# Editing a minibinder against a toprim domain protein

The surface covered by this binder had two parts: a long, largely hydrophobic stretch of loop with a short helical turn, and a neighbouring helix bearing charged side chains and tyrosines. It belonged to a toprim domain-containing protein from Sphingobacteriaceae.

Target sequence: MKVIIAEKPSVGREIAKVFGATTKHDGYMEGEGYTFTWAFGHLLQLAAPQEYGYHGWSVQNLPMLPPKFKLCLRKKDGKDDPGARKQLDIIRKLFDEATEIIVATDAGREGELIFRYIYYFLKCKKPFK

Starting binder, a 79-residue helical miniprotein: GRATLRRFAEGVRRLNAAPDIVKRELRREGLAISIRIYLAAEGRKSRASLERVRRELTKIVAAVEDPDLRDDLLDTARQ

In silico complex, binder last:
């Protein structure tokens, strides 16, 4: 099963219609052997410095370049955005079932990072193009 | 200090050596945050100290190979 991922729902739904994939589900559409899902722009963001043990800043500790950076769900009102969590869970399941991922995010760095943050966070190993 | 500026230069080398777009972006973000903190600390000392460090960080950031990442970090240093 091939999974196509777009940067936002309107783009994902539009591409799905062009391919004749008209079966609607929560967070994705399917048909004609394709599954179309989407992000909402960035679902993930860089974890706050405290997540790496940086408490109180001293010039002597700069630059902040820990050996491992962490991504976390984007925040809404100081808490994990529940919409981002829900959509990320949907994408995780679809990526687990996929044989191949087709990246349909907008061209350029921002679009690539929207996908690559998800791929990295989920530890996905599926081939993509 | 000079030791701090050396560590920033090493950070730029690590950014340039990053194997993929996610690791490069995460290192860019860490450097950007660090530049803001350093300039704020130097600005609390004096305007002359701030401008000296800004000039040195600008030189260091100019060695970033990816032009989009370089431009973002230069904009950060100018703040």
């Amino acid at each position: 099963m091939k999974v196509i991922i777009a940067e936002k729902p309107s783009v994902g739904r539009e591409i799905a219609k062009v391919f004749g994939a008209t079966t609607k589900h929560d967070g994705y559409m399917e048909g004609e052997g394709y599954t179309f899902t989407w992000a909402f722009g960035h679902l993930l963001q860089l974890a706050a410095p405290q997540e790496y043990g940086y408490h109180g800043w001293s010039v002597q500790n700069l630059p902040m370049l820990p050996p491992k950076f962490k991504l976390c769900l984007r925040k809404k009102d100081g808490k994990d955005d529940p919409g981002a969590r829900k959509q990320l869970d949907i994408i995780r399941k679809l990526f687990d079932e996929a044989t191949e991922i087709i990246v349909a995010t907008d061209a350029g760095r921002e679009g690539e990072l929207i996908f690559r943050y998800i791929y990295y966070f989920l530890k996905c190993k599926k081939p993509f193009k | 200090g000079r030791a701090t500026l050396r560590r920033f230069a090493e950070g730029v080398r690590r950014l340039n050596a990053a194997p993929d777009i996610v690791k490069r972006e995460l290192r860019r973000e860490g450097l950007a945050i660090s530049i803001r903190i350093y300039l704020a600390a130097e600005g609390r000392k004096s305007r002359a100290s701030l401008e000296r460090v800004r000039r040195e960080l600008t030189k260091i950031v100019a060695a970033v190979e990816d032009p989009d990442l370089r431009d973002d970090l230069l904009d950060t240093a100018r703040q």

All structures and binding outcomes here were computed, and none was tested in an experiment. Each mutant was made by editing the template, the best binder so far, and was then compared with it.

## 1. Binder position 27

Changing arginine 27 to histidine, in helix 2, was predicted to improve binding. The arginine had only grazed the target's Leu65 and Phe69, whereas histidine settled against Phe69, perhaps because a compact ring suited that aromatic neighbour. The binder's Arg14 also gained hydrogen bonds to the target backbone at Leu65 and Pro66. This mutant became the template.

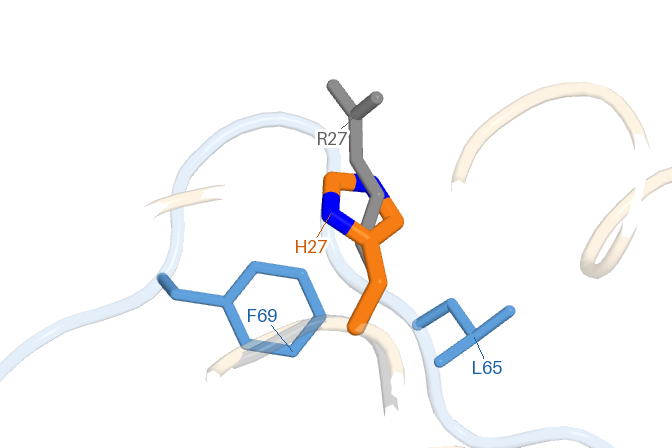
Arginine 27 to histidine beside Leu65 and Phe69, with the old side chain gray, the new one orange and target residues blue. In every panel, a dashed line is a polar contact in that particular model; the text follows the consensus of the predictions, so the two can differ.

## 2. Binder positions 8, 29 and 38

With phenylalanine 8 to methionine, glutamate 29 to phenylalanine and tyrosine 38 to leucine, predicted affinity was much lower. Position 29 still touched the target's Leu46, but positions 8 (helix 1) and 38 (helix 2) both lost the target's Leu62. Removing two rings from around that leucine may have loosened the fit.

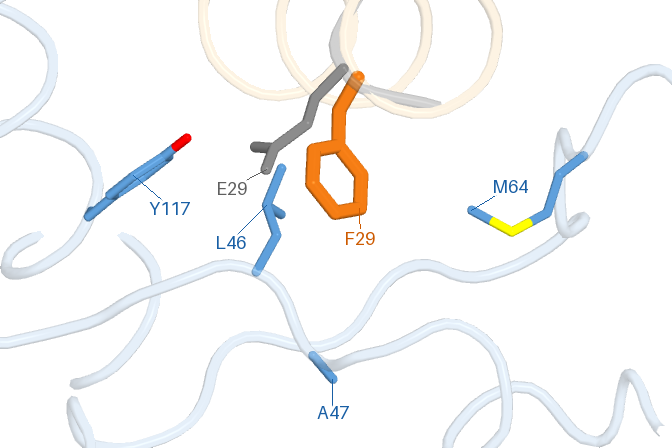
Glutamate 29 to phenylalanine near target Leu46 and Tyr117.

## 3. Binder positions 29, 33 and 37

Three helix 2 edits, glutamate 29 to glutamine, isoleucine 33 to glutamine and isoleucine 37 to glutamate, were predicted to impair binding. Gln29 added a hydrogen bond to the target's Tyr117, and Gln33 reached its Trp57. Glu37 kept isoleucine's contacts with target Trp57 and Leu62, but a charge against those greasy side chains was plausibly costly.

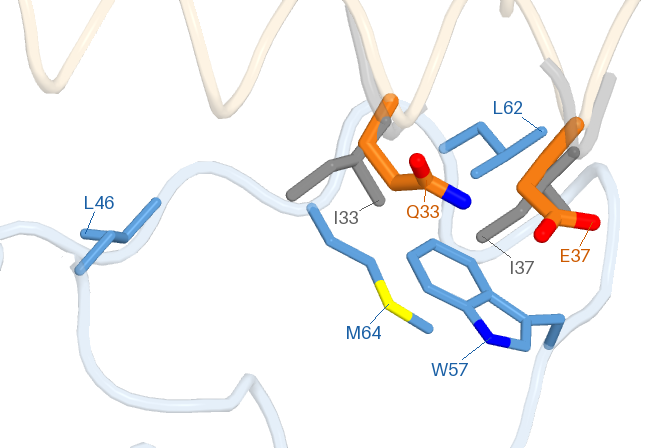
Isoleucine 37 to glutamate and isoleucine 33 to glutamine near target Trp57 and Leu62.

## 4. Binder positions 23, 26 and 71

Predicted affinity was higher after lysine 23 to threonine, leucine 26 to methionine and aspartate 71 to arginine. Position 23 still only brushed the target, and position 71 made no lasting contact. In helix 2, Met26 kept the target's Leu46 and Phe69 and exchanged Tyr117 for Leu71. Its flexible chain may have suited this hydrophobic cluster, though its contribution was not isolated. All three edits entered the template.

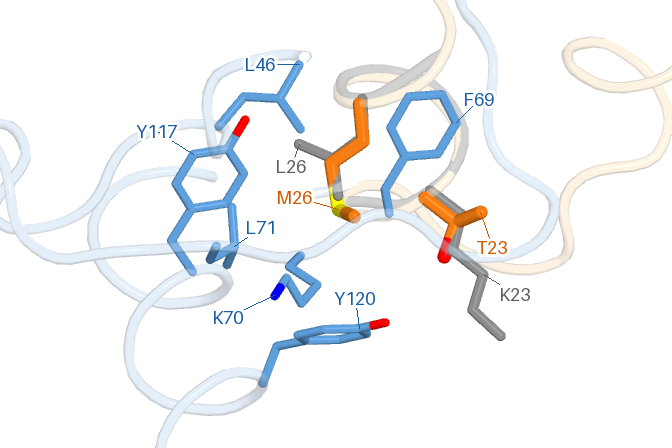
Leucine 26 to methionine and lysine 23 to threonine, with target Leu46, Phe69, Leu71 and Tyr120.

## 5. Binder positions 7, 8 and 34

Arginine 7 to phenylalanine, phenylalanine 8 to tryptophan and serine 34 to tyrosine were predicted to impair binding severely. Arg7, in helix 1, had hydrogen-bonded to the target backbone at Val59, Gln60 and Leu62, which a phenyl ring could not do. Trp8 and Tyr34 both lost the target's Pro63, and the binder's Thr4 came away from the target.

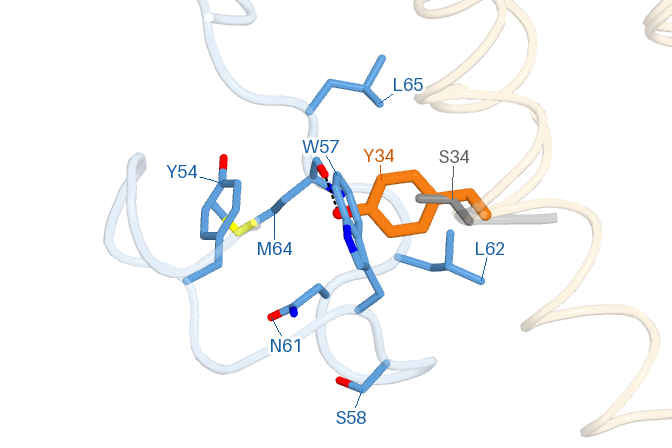
Serine 34 to tyrosine among target Trp57, Leu62 and Met64.

## 6. Binder positions 21, 26 and 27

Predicted affinity fell sharply with isoleucine 21 to tryptophan, methionine 26 to phenylalanine and histidine 27 to valine. Val27 kept the target's Phe69 and Phe26 added its Tyr120, but Trp21 lost its Glu112. The binder's Val22 also left target Arg116 and Tyr117, suggesting that the larger rings crowded the start of helix 2.

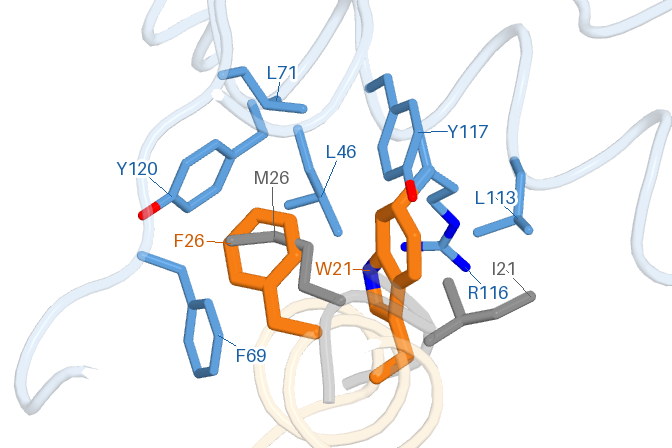
Methionine 26 to phenylalanine and isoleucine 21 to tryptophan, with target Phe69, Leu113, Arg116 and Tyr120.

## 7. Binder positions 8, 30 and 33

The mutant combining phenylalanine 8 to glutamate, glycine 30 to proline and isoleucine 33 to glutamate had lower predicted affinity. Glu8 gave up nearly all of the ring's contact with target Leu62 and Pro63, while position 33 stayed clear of the target. Pro30 pressed against target Leu46 and Leu65, but proline lacks a backbone hydrogen-bond donor and may have strained helix 2.

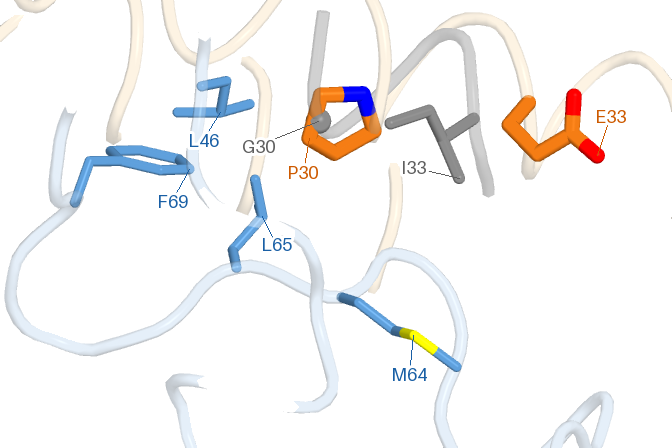
Glycine 30 to proline and isoleucine 33 to glutamate near target Leu46 and Leu65.

## 8. Binder position 29

On its own, glutamate 29 to glutamine left predicted affinity about the same. The similarly sized amide kept the target's Leu46 and hydrogen-bonded to its Tyr117, to no evident benefit. This suggested that the other two edits had been the trouble in mutant 3. The template kept glutamate.

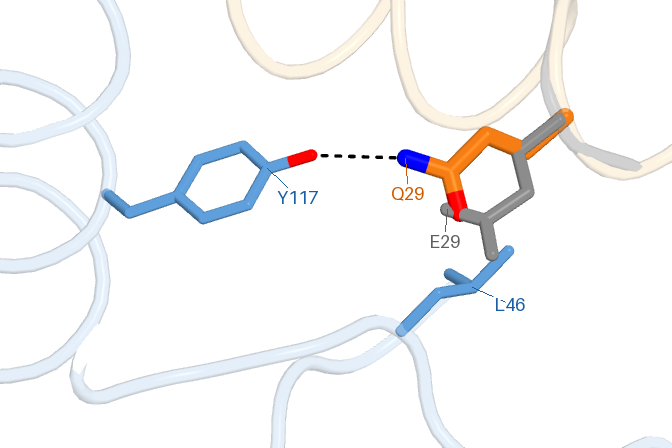
Glutamate 29 to glutamine beside target Leu46 and Tyr117.

## 9. Binder positions 7, 8 and 29

Arginine 7 to alanine, phenylalanine 8 to isoleucine and glutamate 29 to valine gave much lower predicted affinity. Val29 still met the target's Leu46, but Ala7 could not replace arginine's hydrogen bonds, and Ile8 lost target Leu62 and Pro63. Helix 1 appeared to have lost much of its grip.

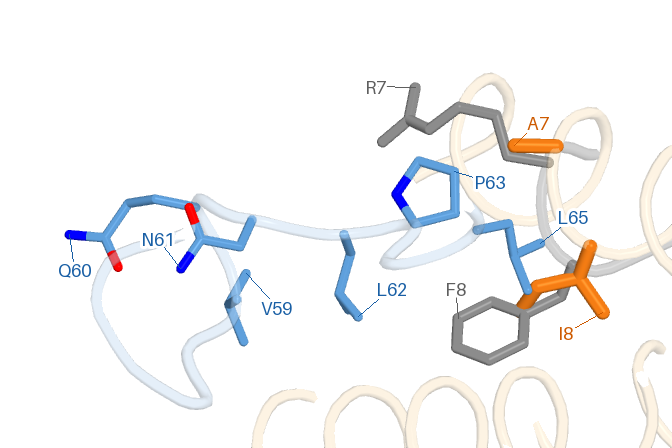
Arginine 7 to alanine and phenylalanine 8 to isoleucine, with target Val59, Gln60, Leu62 and Pro63.

## 10. Binder positions 14, 20 and 37

Little change in binding was predicted for arginine 14 to lysine, aspartate 20 to threonine and isoleucine 37 to tryptophan. Lys14 lost arginine's hydrogen bonds to the target backbone, and Thr20, in a loop, lost a faint contact with target Arg116. Trp37 covered target Trp57 and Leu62 as isoleucine had, so this site seemed to tolerate hydrophobic bulk. The template stayed unchanged.

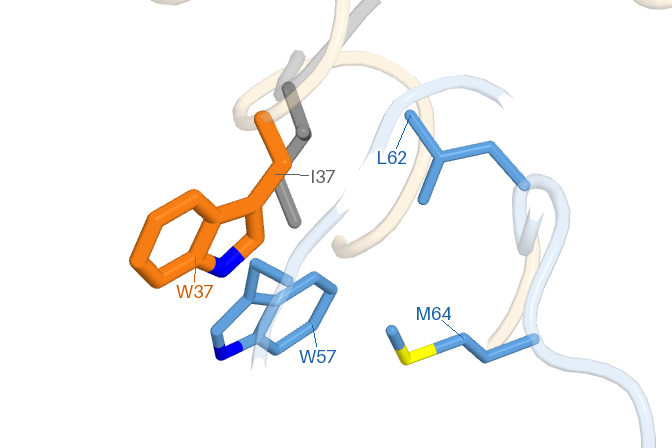
Isoleucine 37 to tryptophan against target Trp57 and Leu62.

## 11. Binder positions 20, 29 and 66

Aspartate 20 to tyrosine, glutamate 29 to serine and aspartate 66 to lysine were predicted to impair binding. Tyr20 gained the target's Tyr120, but the short Ser29 hardly reached its Leu46. Lys66, in a loop, lost a marginal contact with target Arg109, while the binder's Asp68 and Asp72 formed salt bridges to that arginine. These mixed changes gave no clear explanation.

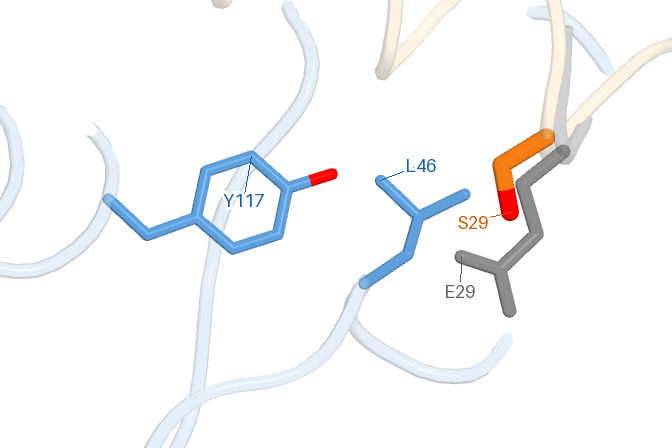
Glutamate 29 to serine near target Leu46 and Tyr117.

## 12. Binder positions 21, 29 and 34

A large drop in predicted affinity followed isoleucine 21 to tryptophan, glutamate 29 to tyrosine and serine 34 to methionine. Trp21 and Tyr29 kept their predecessors' partners, while Met34 traded serine's hydrogen bond to the target's Met64 backbone for nonpolar contacts. The binder's Thr4 and Arg7 lost their bonds to target Val59, possibly because added bulk shifted the binder.

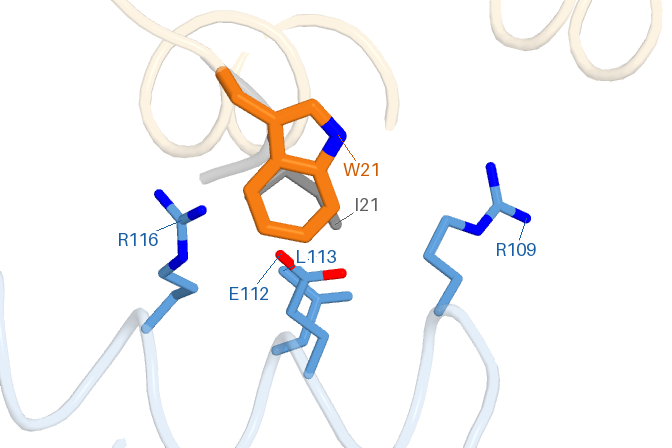
Isoleucine 21 to tryptophan beside target Glu112, Leu113 and Arg116.

## 13. Binder position 42

Glutamate 42 to alanine made no real difference to predicted affinity. Neither side chain held any contact with the target from this spot in helix 2, so the charge seemed dispensable. The edit was not carried forward.

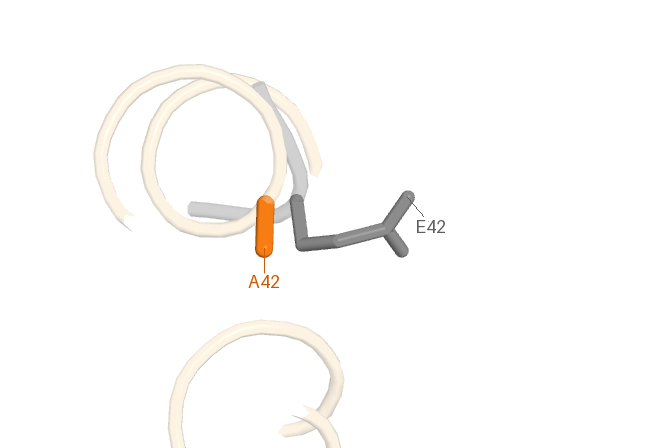
Glutamate 42 to alanine, with no target residue close enough to draw.

## 14. Binder position 29

Glutamate 29 to phenylalanine, alone this time, was predicted to impair binding greatly. The ring touched the target's Leu46 just as glutamate had, yet the binder's Thr4 and Arg7 lost their hydrogen bonds to target Val59. A rigid ring here may have nudged helix 1 out of place, and could also have accounted for much of mutant 2's decline.

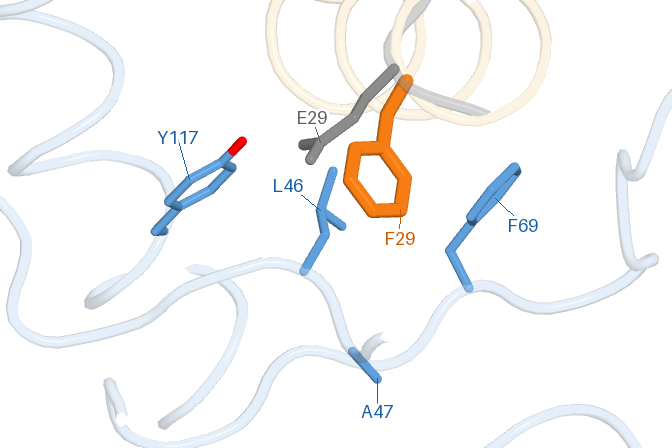
Glutamate 29 to phenylalanine among target Leu46, Phe69 and Tyr117.

## 15. Binder positions 8, 25 and 66

Predicted affinity was far lower with phenylalanine 8 to leucine, glutamate 25 to arginine and aspartate 66 to glutamate. The complex could not be modelled reliably, leaving the new contacts unknown. Glu25, in helix 2, had formed a salt bridge with the target's Arg109, so reversing its charge could have caused repulsion. Losing the Phe8 ring may have compounded this.

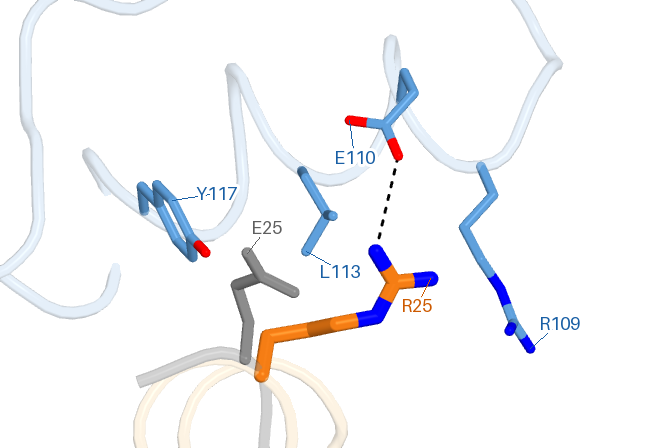
Glutamate 25 to arginine near target Arg109, Leu113 and Tyr117.

## 16. Binder positions 33, 38 and 41

Isoleucine 33 to leucine, tyrosine 38 to isoleucine and alanine 41 to phenylalanine, all in helix 2, were predicted to impair binding substantially. Leu33 found the target's Pro49, and Phe41 added its Val59 to alanine's contact with Trp57. Ile38, however, lost that valine, and the binder's Ser34 lost its hydrogen bond. The rearranged bulk seemed to fit the target loop poorly.

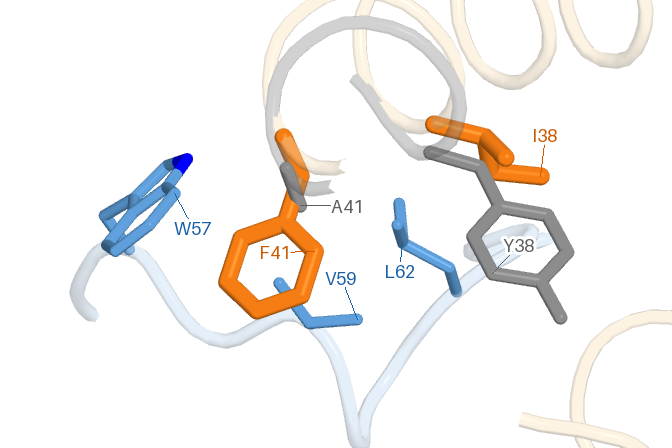
Alanine 41 to phenylalanine and tyrosine 38 to isoleucine, with target Trp57, Val59 and Leu62.

## 17. Binder positions 21, 22 and 27

After isoleucine 21 to leucine, valine 22 to aspartate and histidine 27 to tyrosine, predicted affinity was much lower. Leu21 and Tyr27 kept the old contacts and added target Arg109 and Leu65, respectively. Asp22 lost the target's Tyr120 and put a charge where valine had nestled against tyrosine rings, making it the likeliest liability.

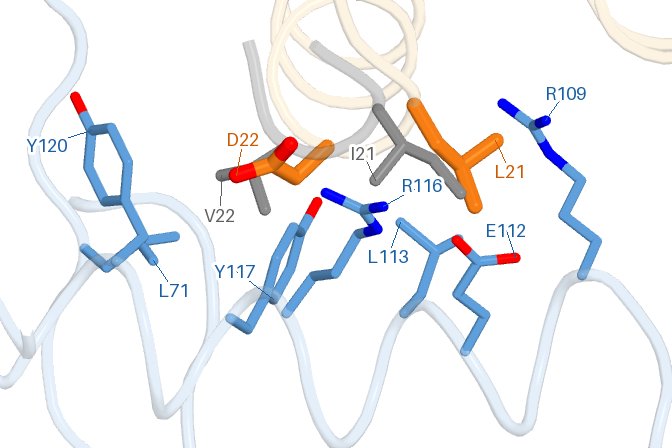
Isoleucine 21 to leucine and valine 22 to aspartate, with target Leu113, Arg116, Tyr117 and Tyr120.

## 18. Binder positions 41, 65 and 68

Alanine 41 to leucine, glutamate 65 to arginine and aspartate 68 to glutamate were together predicted to improve binding. Alanine had touched only the target's Trp57, while leucine also covered Ser58 and Val59, plausibly filling spare room. In helix 4, the longer Glu68 reached the target's positively charged Arg109, and loop position 65 remained out of contact. No edit could be credited alone, and all three were kept.

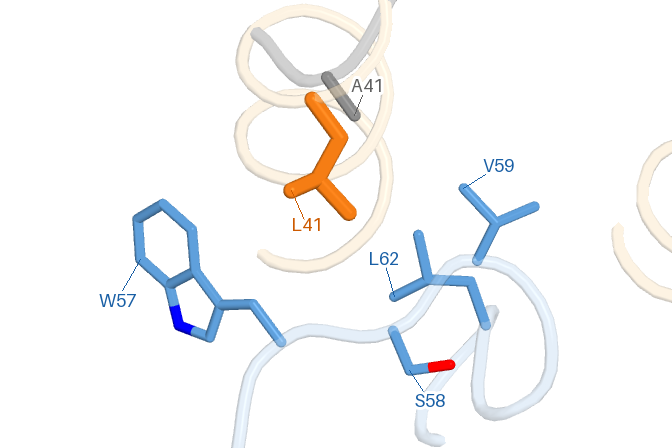
Alanine 41 to leucine against target Trp57, Ser58 and Val59.

## What this target wants from a binder

Mutant 18 was the best design, with a confidently modelled interface and much higher predicted affinity than the start. It carried the new residues Thr23, Met26, His27, Leu41, Arg65, Glu68 and Arg71.

Final sequence: GRATLRRFAEGVRRLNAAPDIVTREMHREGLAISIRIYLALEGRKSRASLERVRRELTKIVAAVRDPELRRDLLDTARQ

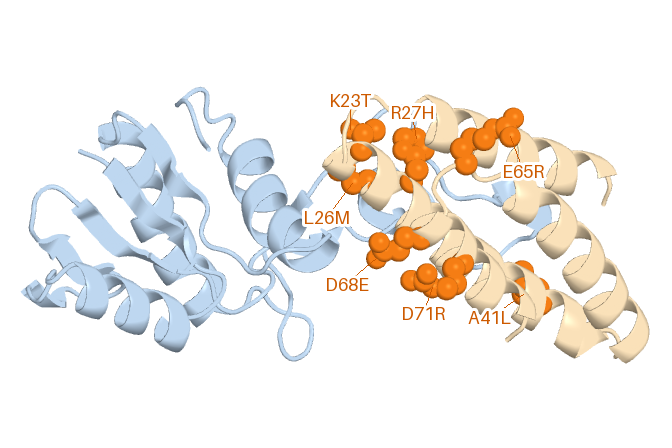
The final complex, with the target pale blue, the binder pale orange and side chains that differ from the start as orange spheres.

Along the target's loop, the predictions favored backbone hydrogen bonds from the binder's Thr4, Arg7 and small Ser34, with rings at Phe8 and Tyr38 flanking target Leu62. They also favored hydrophobic side chains at binder positions 37 and 41 against target Trp57, and Met26 and His27 against target Phe69. Against the target's helix, they favored modest aliphatic residues at binder positions 21 and 22, and acidic Glu25 and Glu68 near target Arg109.

Most of these preferences were inferred from combined edits. The clearest warning concerned binder position 29, where glutamate and glutamine fared alike but phenylalanine alone sharply lowered predicted affinity. More tentatively, the predictions favored keeping Phe8 and avoiding tryptophan at 21, bulk at 34, negative charge at 22 or 37, and positive charge at 25.